# A minibinder against an HTH-type repressor of NAD biosynthesis

A protein surface that mixes hydrocarbon with polar groups poses a double problem: a binder has to cover the greasy parts without stranding the hydrogen-bonding groups among them. This site, built from helices and a short strand, sets leucine, valine and methionine among glutamines and charged residues. It belongs to a gammaproteobacterial HTH-type transcriptional repressor of NAD biosynthesis genes, possibly represented here by a single domain.

Target sequence: MHYFDPPNIEKSILRKAGINETVLVPIKPFKGALPQNCLNNVKAYIDSFGGEVQLGWIFSIMGNIALKLTAHAVVKTNEQKFLCVTPNPYRKDKVRFSPDNGVNALIVNNFLPQKLVPLITNKMLDNYLALEREMNDLRLANSGLVSQKQVLDIQLKAQVLYPSILQLAKENTSQKDYCFCGSNKKRAKCCK

The starting minibinder has 63 residues: DEEKDELIKQYAKLYKFQLKNAKTEEQKKIIGKKFEEAVEAVKENGKDAPIDYILFLLSFYNF

Co-folded model of the target and the binder:
């Protein structure tokens, strides 16, 4: 089970994270643009073609129980349009994006943060998401080497909770919903 | 080295959890290869590594 970007995310879900507006931004990577490298890709584009950095959020869902906001950078072109120049692993031609230059204050060691929002009230989910936040904090705080013990302690705790998290996702995914596994297929046509 | 042995034990515990979640023999084979790579990395690099490298060795978890 993994986070994925479904074709549509309900506005009521986005509002739980304080997101009121989103736009669909075209994805057109240039030759040499690298995945998971959006700040550098945007900077390289601007150096060659002009425009300015636009920060904000992209979105993914885990099992209909958690929303992830991933800080992202796109180009605001000289024509005042948004353009994503970072390769998408799913080869989509557009990404749902919420502009928010307040993200600039959240960047740590040139790393872009994530936010995790529970979509249900459940203590086991809260504990699991807290472990994910701890891992993210380690990633943001460390520009070099990290203790392998520290990472493994977090990962092992998360592994203990994982069967319960998977069960919660199954309980919150109908046969008509996109599958909890993250395939982008309806559950009835996937894991059933 | 006691610290390296403890790290290998922690990787072995995680490997055991990943095997329980594996659905195919090919997945089990990949998990085993990742565990062997983790053991070699601990022996060569010691207790500290880049976090993205550690997460790469953990194969079935996306945090």
């Amino acid at each position: 089970m993994h986070y994925f970007d479904p074709p549509n995310i309900e506005k009521s879900i986005l509002r739980k994270a304080g997101i009121n507006e989103t736009v669909l931004v075209p994805i057109k990577p240039f030759k040499g643009a690298l995945p998971q490298n959006c700040l550098n890709n945007v900077k390289a584009y601007i150096d060659s073609f002009g425009g300015e950095v636009q920060l904000g959020w992209i979105f993914s869902i885990m099992g209909n129980i958690a929303l992830k906001l991933t800080a992202h950078a796109v180009v605001k072109t000289n024509e005042q349009k948004f353009l994503c120049v970072t390769p998408n692993p799913y080869r989509k031609d557009k990404v749902r994006f919420s502009p928010d230059n307040g993200v600039n204050a959240l960047i740590v060691n040139n790393f872009l943060p994530q936010k995790l929002v529970p979509l249900i009230t459940n203590k086991m989910l809260d504990n699991y998401l807290a472990l994910e936040r701890e891992m993210n904090d380690l990633r943001l705080a460390n520009s070099g080497l990290v203790s392998q013990k520290q990472v493994l302690d977090i990962q092992l705790k998360a592994q203990v909770l994982y069967p319960s998290i998977l069960q919660l996702a199954k309980e919150n995914t109908s046969q008509k919903d996109y599958c909890f596994c993250g395939s982008n297929k309806k559950r009835a046509k996937c894991c059933k | 080295d006691e610290e390296k042995d403890e790290l290998i034990k922690q990787y072995a515990k995680l490997y055991k959890f990943q095997l329980k979640n594996a659905k195919t023999e090919e997945q089990k084979k990949i998990i085993g290869k990742k565990f062997e790579e983790a053991v070699e990395a601990v022996k060569e690099n010691g207790k500290d590594a880049p976090i993205d490298y550690i997460l790469f060795l953990l194969s079935f978890y996306n945090f």

All structures and outcomes below are computed predictions, and real binding may differ. Each mutant is made from, and compared with, the incumbent, the best design so far. Replacements are always in the binder.

## Helices 1 and 3 along the target helix

With L14->Y, in helix 1, the binder is far less likely to bind, by the model. The leucine rests against target Q155, L156 and Q159, whereas the tyrosine mutant cannot be placed reliably. A long, rigid ring probably fits badly in this space.

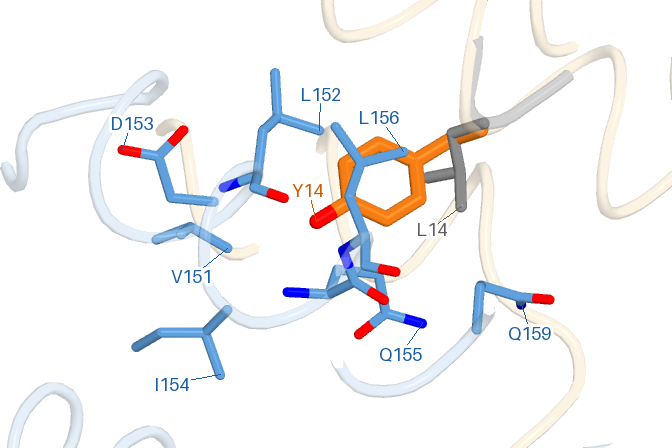
L14->Y overlaid on the incumbent's pose near target Q155, L156 and Q159, with the old side chain gray, the new one orange and target residues blue. Only one of the repeated predictions is pictured each time, with dashes for its possible hydrogen bonds; the text goes by what most predictions agree on, which may be fewer bonds.

Combining L7->K and L14->F in helix 1 with L55->Q in helix 3 gives a much poorer predicted binder. No dependable pose remains. Originally L7 touches target Q148 and K149, and L55 covers target M135. A second aromatic at 14 is suspect, but so are a positive charge beside K149 and an amide against methionine.

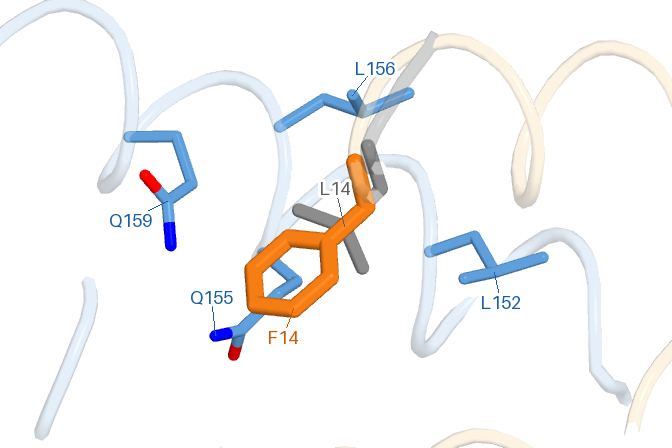
L14->F overlaid on the incumbent's pose, with target L152, Q155, L156 and Q159.

Y61->E, late in helix 3, leaves predicted binding essentially unchanged. The tyrosine leans on target Q159, while the glutamate finds no lasting partner. That ring contact appears dispensable, and the incumbent stays.

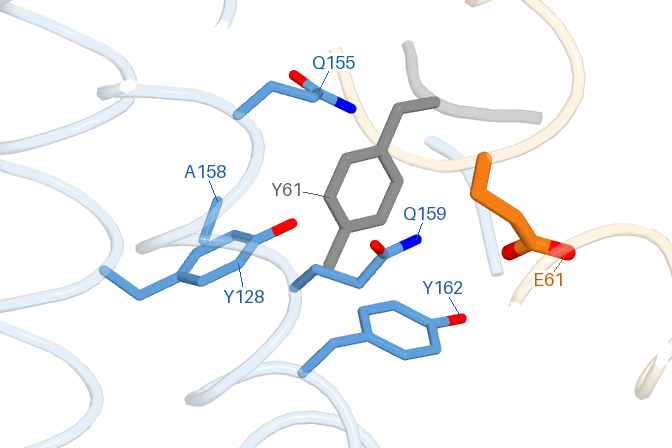
Y61->E near target Q155, Q159 and Y162.

The predicted effect of I54->T, also in helix 3, is strongly negative. Isoleucine lies against target Q148 and V151; with threonine the docking becomes uncertain. Threonine keeps the branched shape but is shorter and brings a hydroxyl, which plausibly suits this sheltered spot poorly.

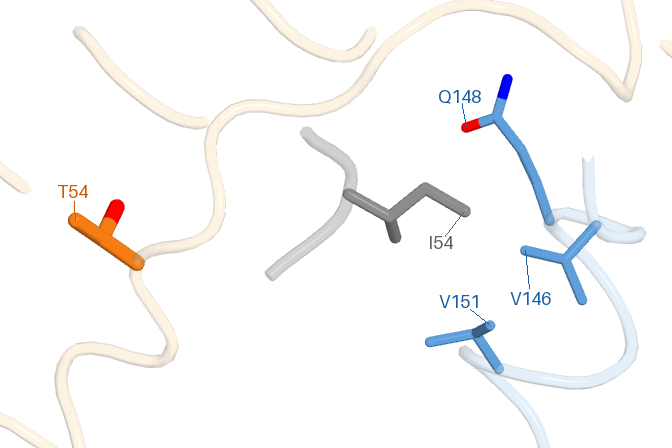
I54->T overlaid on the incumbent's pose, with target V146, Q148 and V151.

Q10->L in helix 1 makes no appreciable difference to predicted binding and is not kept. The glutamine hydrogen-bonds to target D153 and touches L152 and L156. Leucine instead meets target K149 and L152, apparently an even trade of a polar bond for nonpolar contact.

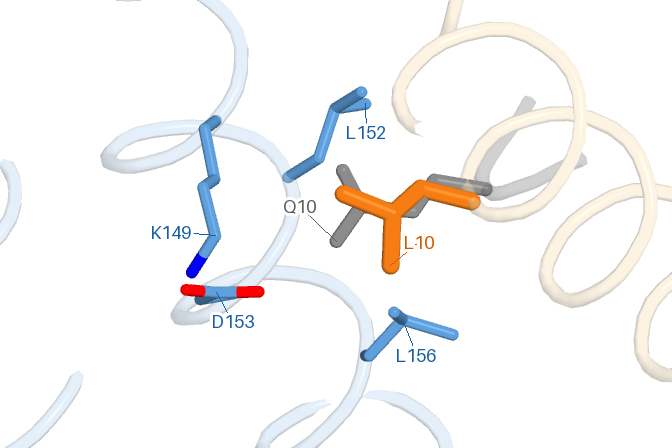
Q10->L among target K149, L152, D153 and L156.

The modelled interface deteriorates with N21->W in helix 1, K47->Y in the loop before the binder's strand, and I54->V. Tryptophan reaches target Y162, P163 and L166, where asparagine only grazed the surface. Y47 preserves the backbone bond to target Q148, and V54 still meets Q148 and V151. However, binder L58 loses target Q155 and binder Y61 loses Q159. No single replacement can be blamed, but added contacts evidently do not guarantee a gain.

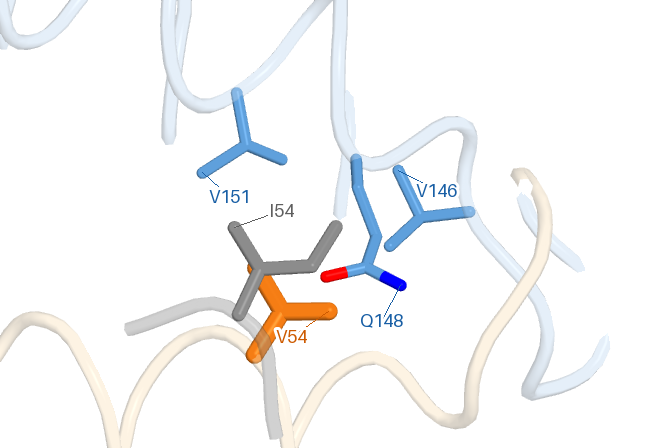
I54->V beside target V146, Q148 and V151.

## The target-facing side of helix 1

Predicted binding is sharply reduced by Y11->F. Tyrosine lays its ring on target L152 and hydrogen-bonds to Q148, and the phenylalanine mutant has no trustworthy pose. Only the hydroxyl is removed, which suggests that this bond helps fix the binder in place.

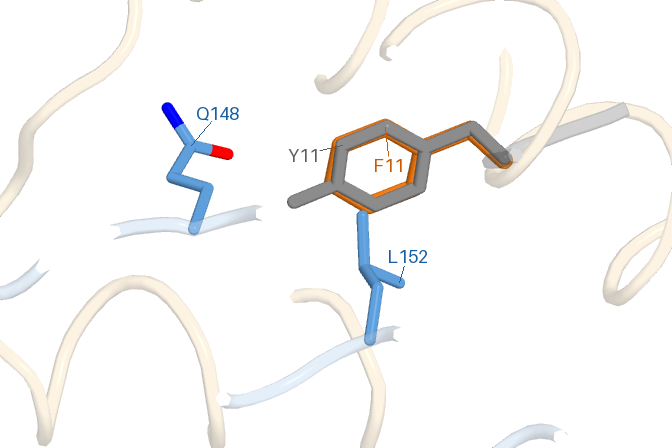
Y11->F with target Q148 and L152.

Together, Q10->L, K13->E and N21->Q make a better predicted binder, which becomes the incumbent. L10 again meets target K149 and L152, E13 only brushes the target L156 that lysine rested on, and Q21 has no persistent partner. Binder D48 gains contact with target V146, as it does with Q10->L alone. These contacts do not explain the gain, which belongs to the set.

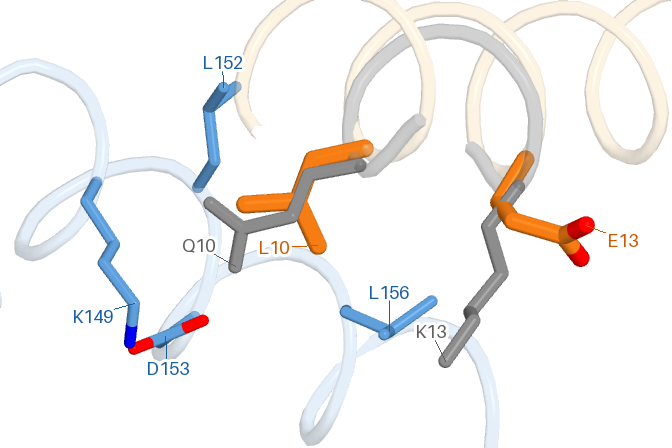
Q10->L and K13->E facing target K149, L152, D153 and L156.

Y11->H is less likely to bind, by the model. Histidine keeps a ring against target L152 but loses the hydrogen bond to Q148, and binder L14, D48 and F63 each give up some contact. Although polar, histidine is probably too short to stand in for tyrosine's hydroxyl.

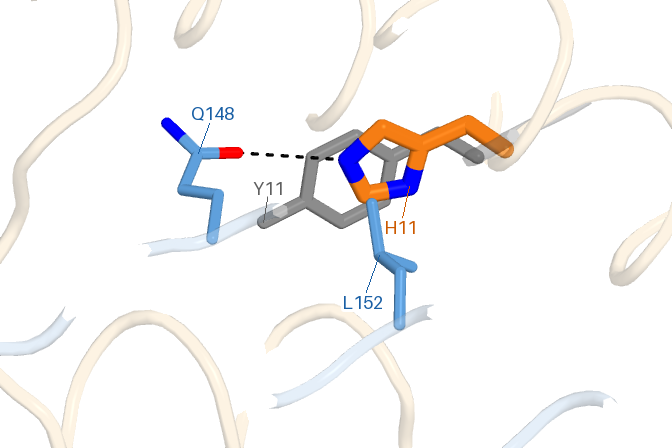
Y11->H with target Q148 and L152.

Predicted binding is improved by F17->L, and this mutant takes over as incumbent. Both side chains touch target Q159, but the neighbors change: binder Q18 now reaches Q159, and binder Q21 hydrogen-bonds to its side chain and backbone. The smaller leucine may make room for these amides, outweighing the contact lost between binder L14 and target L152.

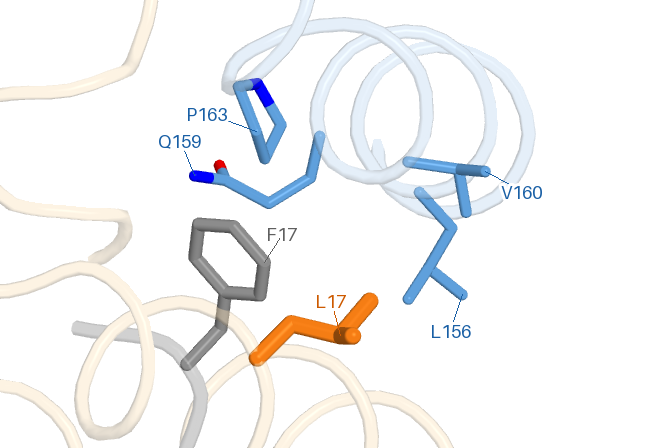
F17->L near target L156, Q159, V160 and P163.

## The strand and the flanks of the site

L7->D, D48->I and L55->I have a large negative predicted effect. The complex no longer settles into a credible arrangement. In the incumbent, L7 meets target Q148 and K149, D48 in the binder's strand meets target L145 and V146, and L55 meets target M135. Polarity or branching changes at each position, and their shares cannot be separated.

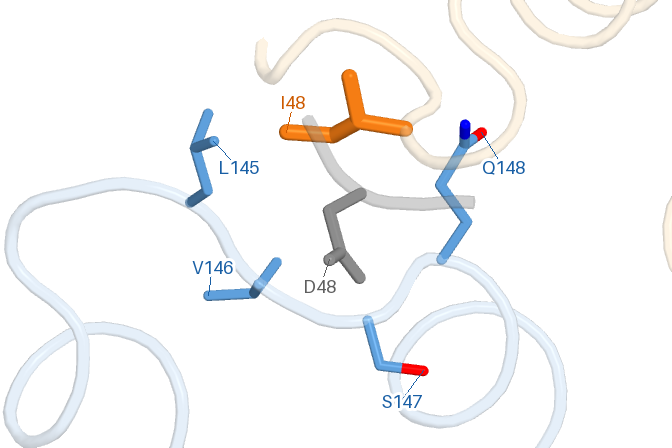
D48->I overlaid on the incumbent's pose, with target L145, V146, S147 and Q148.

Restoring lysine with E13->K leaves the modelled interface about as good as before, so E13 stays. Either residue now rests on target L156, and binder Q18 gains a hydrogen bond to target Q159. Opposite charges fare alike, suggesting that their hydrocarbon stems supply the contact.

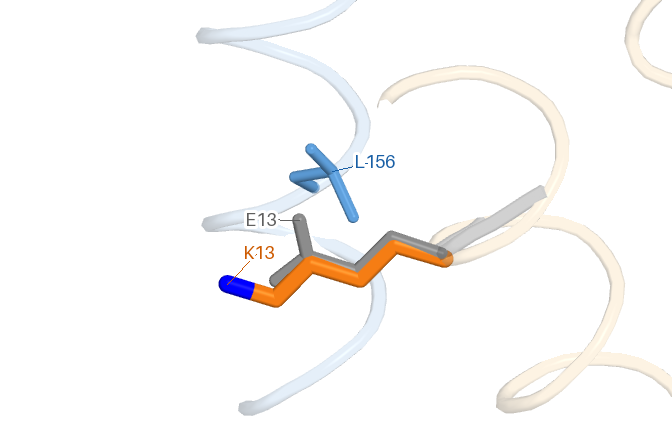
E13->K beside target L156.

N62->L, at the end of helix 3, is neutral for predicted binding and is not adopted. Asparagine skims target Q155, and leucine holds no stable contact. Extra hydrocarbon seems to have nothing to cover here.

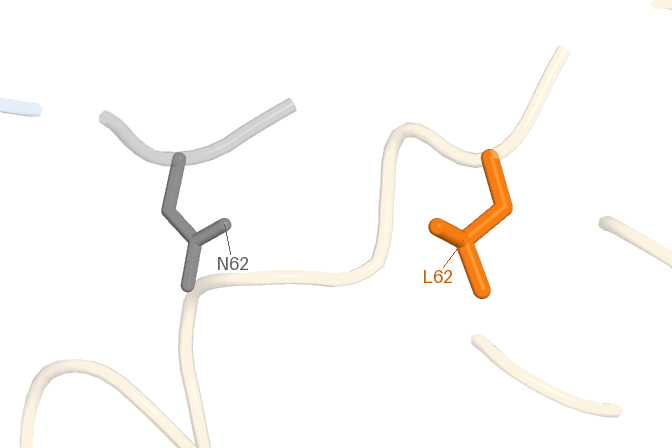
N62->L with the earlier binder overlaid on the mutant's pose, and no target residue near enough to draw.

The mutant carrying Y11->E, K23->G and L58->I is a far poorer predicted binder. Its placement is unresolved. It gives up the tyrosine that bonds to target Q148, removes a loop lysine near the like-charged target K170, and reshapes the helix 3 side chain on target Q155. Earlier results make Y11->E a likely contributor, though the other replacements may matter too.

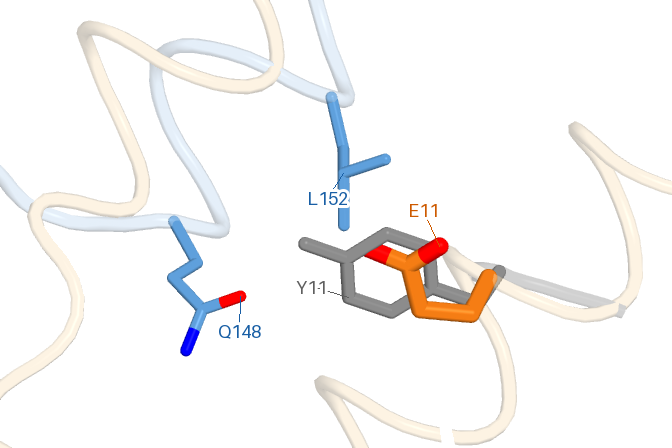
Y11->E overlaid on the incumbent's pose, with target Q148 and L152.

Predicted binding holds steady with F63->T, and the incumbent stands. The terminal phenylalanine touches target Y128, E132, M135 and A158. Threonine keeps none of this, and binder Y61 also leaves target Q159. The tail seems to contribute little despite its reach.

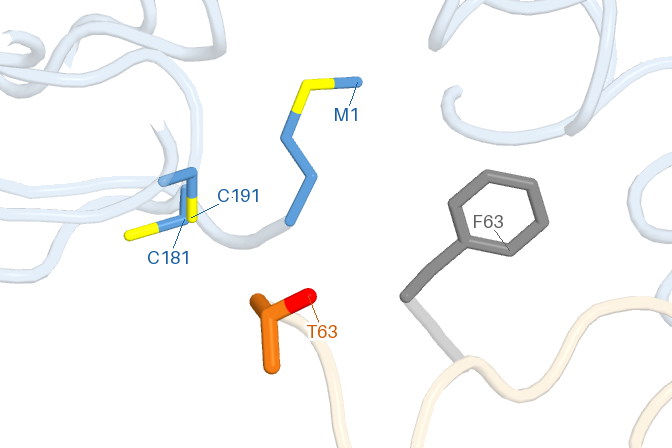
F63->T with the earlier binder overlaid on the mutant's pose, showing target M1, C181 and C191.

## Around target Q148

With A41->L in helix 2, the modelled interface improves, giving a new incumbent. Alanine has no regular contact with the target, whereas leucine reaches Q148, plausibly sheltering the hydrogen bonds around it. Binder Q18 also gains a bond to target Q159, while binder L10 and D48 let go of target L152 and L145, respectively.

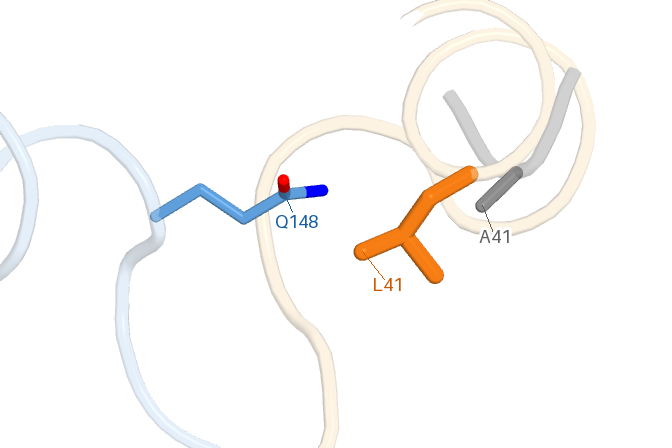
A41->L beside target Q148.

D48->L makes the design much less likely to bind, by the model. Aspartate sits against target V146, but leucine only grazes V146, S147 and Q148, and the binder shifts. Binder Q18 loses target Q159, and binder I51 loses target V151. Aspartate may help shape the short strand and its approach loop, although the contacts do not establish this.

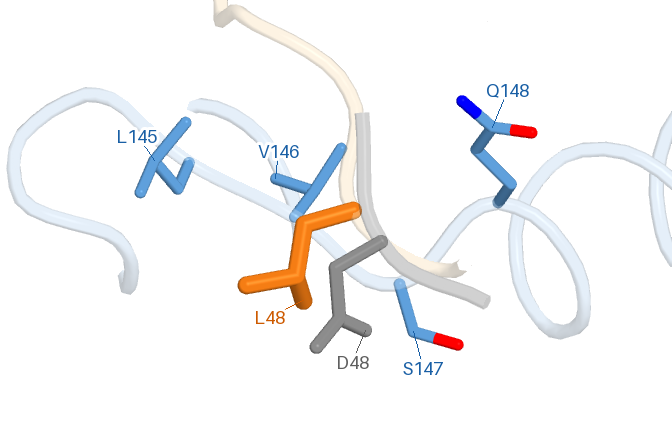
D48->L along target L145, V146, S147 and Q148.

## What the target asks of a binder

The best design carries Q10->L, K13->E, F17->L, N21->Q and A41->L. It is a far better predicted binder than the start, with a confidently modelled interface.

Final sequence: DEEKDELIKLYAELYKLQLKQAKTEEQKKIIGKKFEEAVELVKENGKDAPIDYILFLLSFYNF

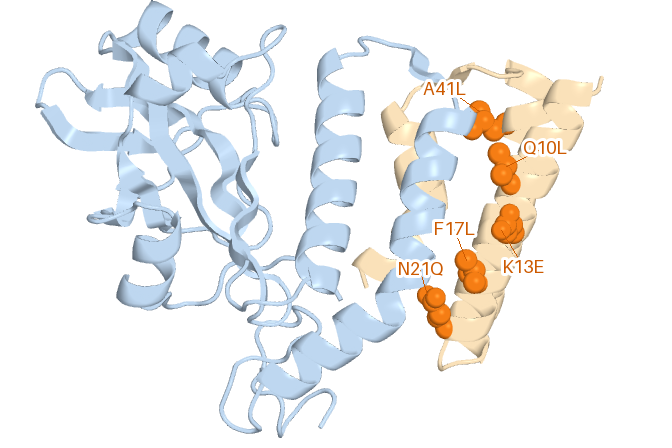
The final complex, with the target pale blue, the binder pale orange and side chains that differ from the start as orange spheres.

The predictions favor a binder that surrounds target Q148. Binder Y11 supplies a hydroxyl, G46 and K47 supply backbone hydrogen bonds, and L41 and I54 supply aliphatic cover. Next door, binder A49 pairs its backbone with target V146, I51 and L55 cover the patch around target L138, V151 and M135, and D52 forms a salt bridge with target R139. These last contacts are modelled but not individually tested.

Toward target Q159, the predictions favor leucines at binder 14 and 17, with the glutamines at 18 and 21 able to hydrogen-bond. Binder positions 10, 13 and 61 to 63 tolerate the alternatives tried. The changes to avoid, by the model, are losing tyrosine at 11, a bulky aromatic at 14, a small polar residue at 54, and leucine in place of aspartate at 48.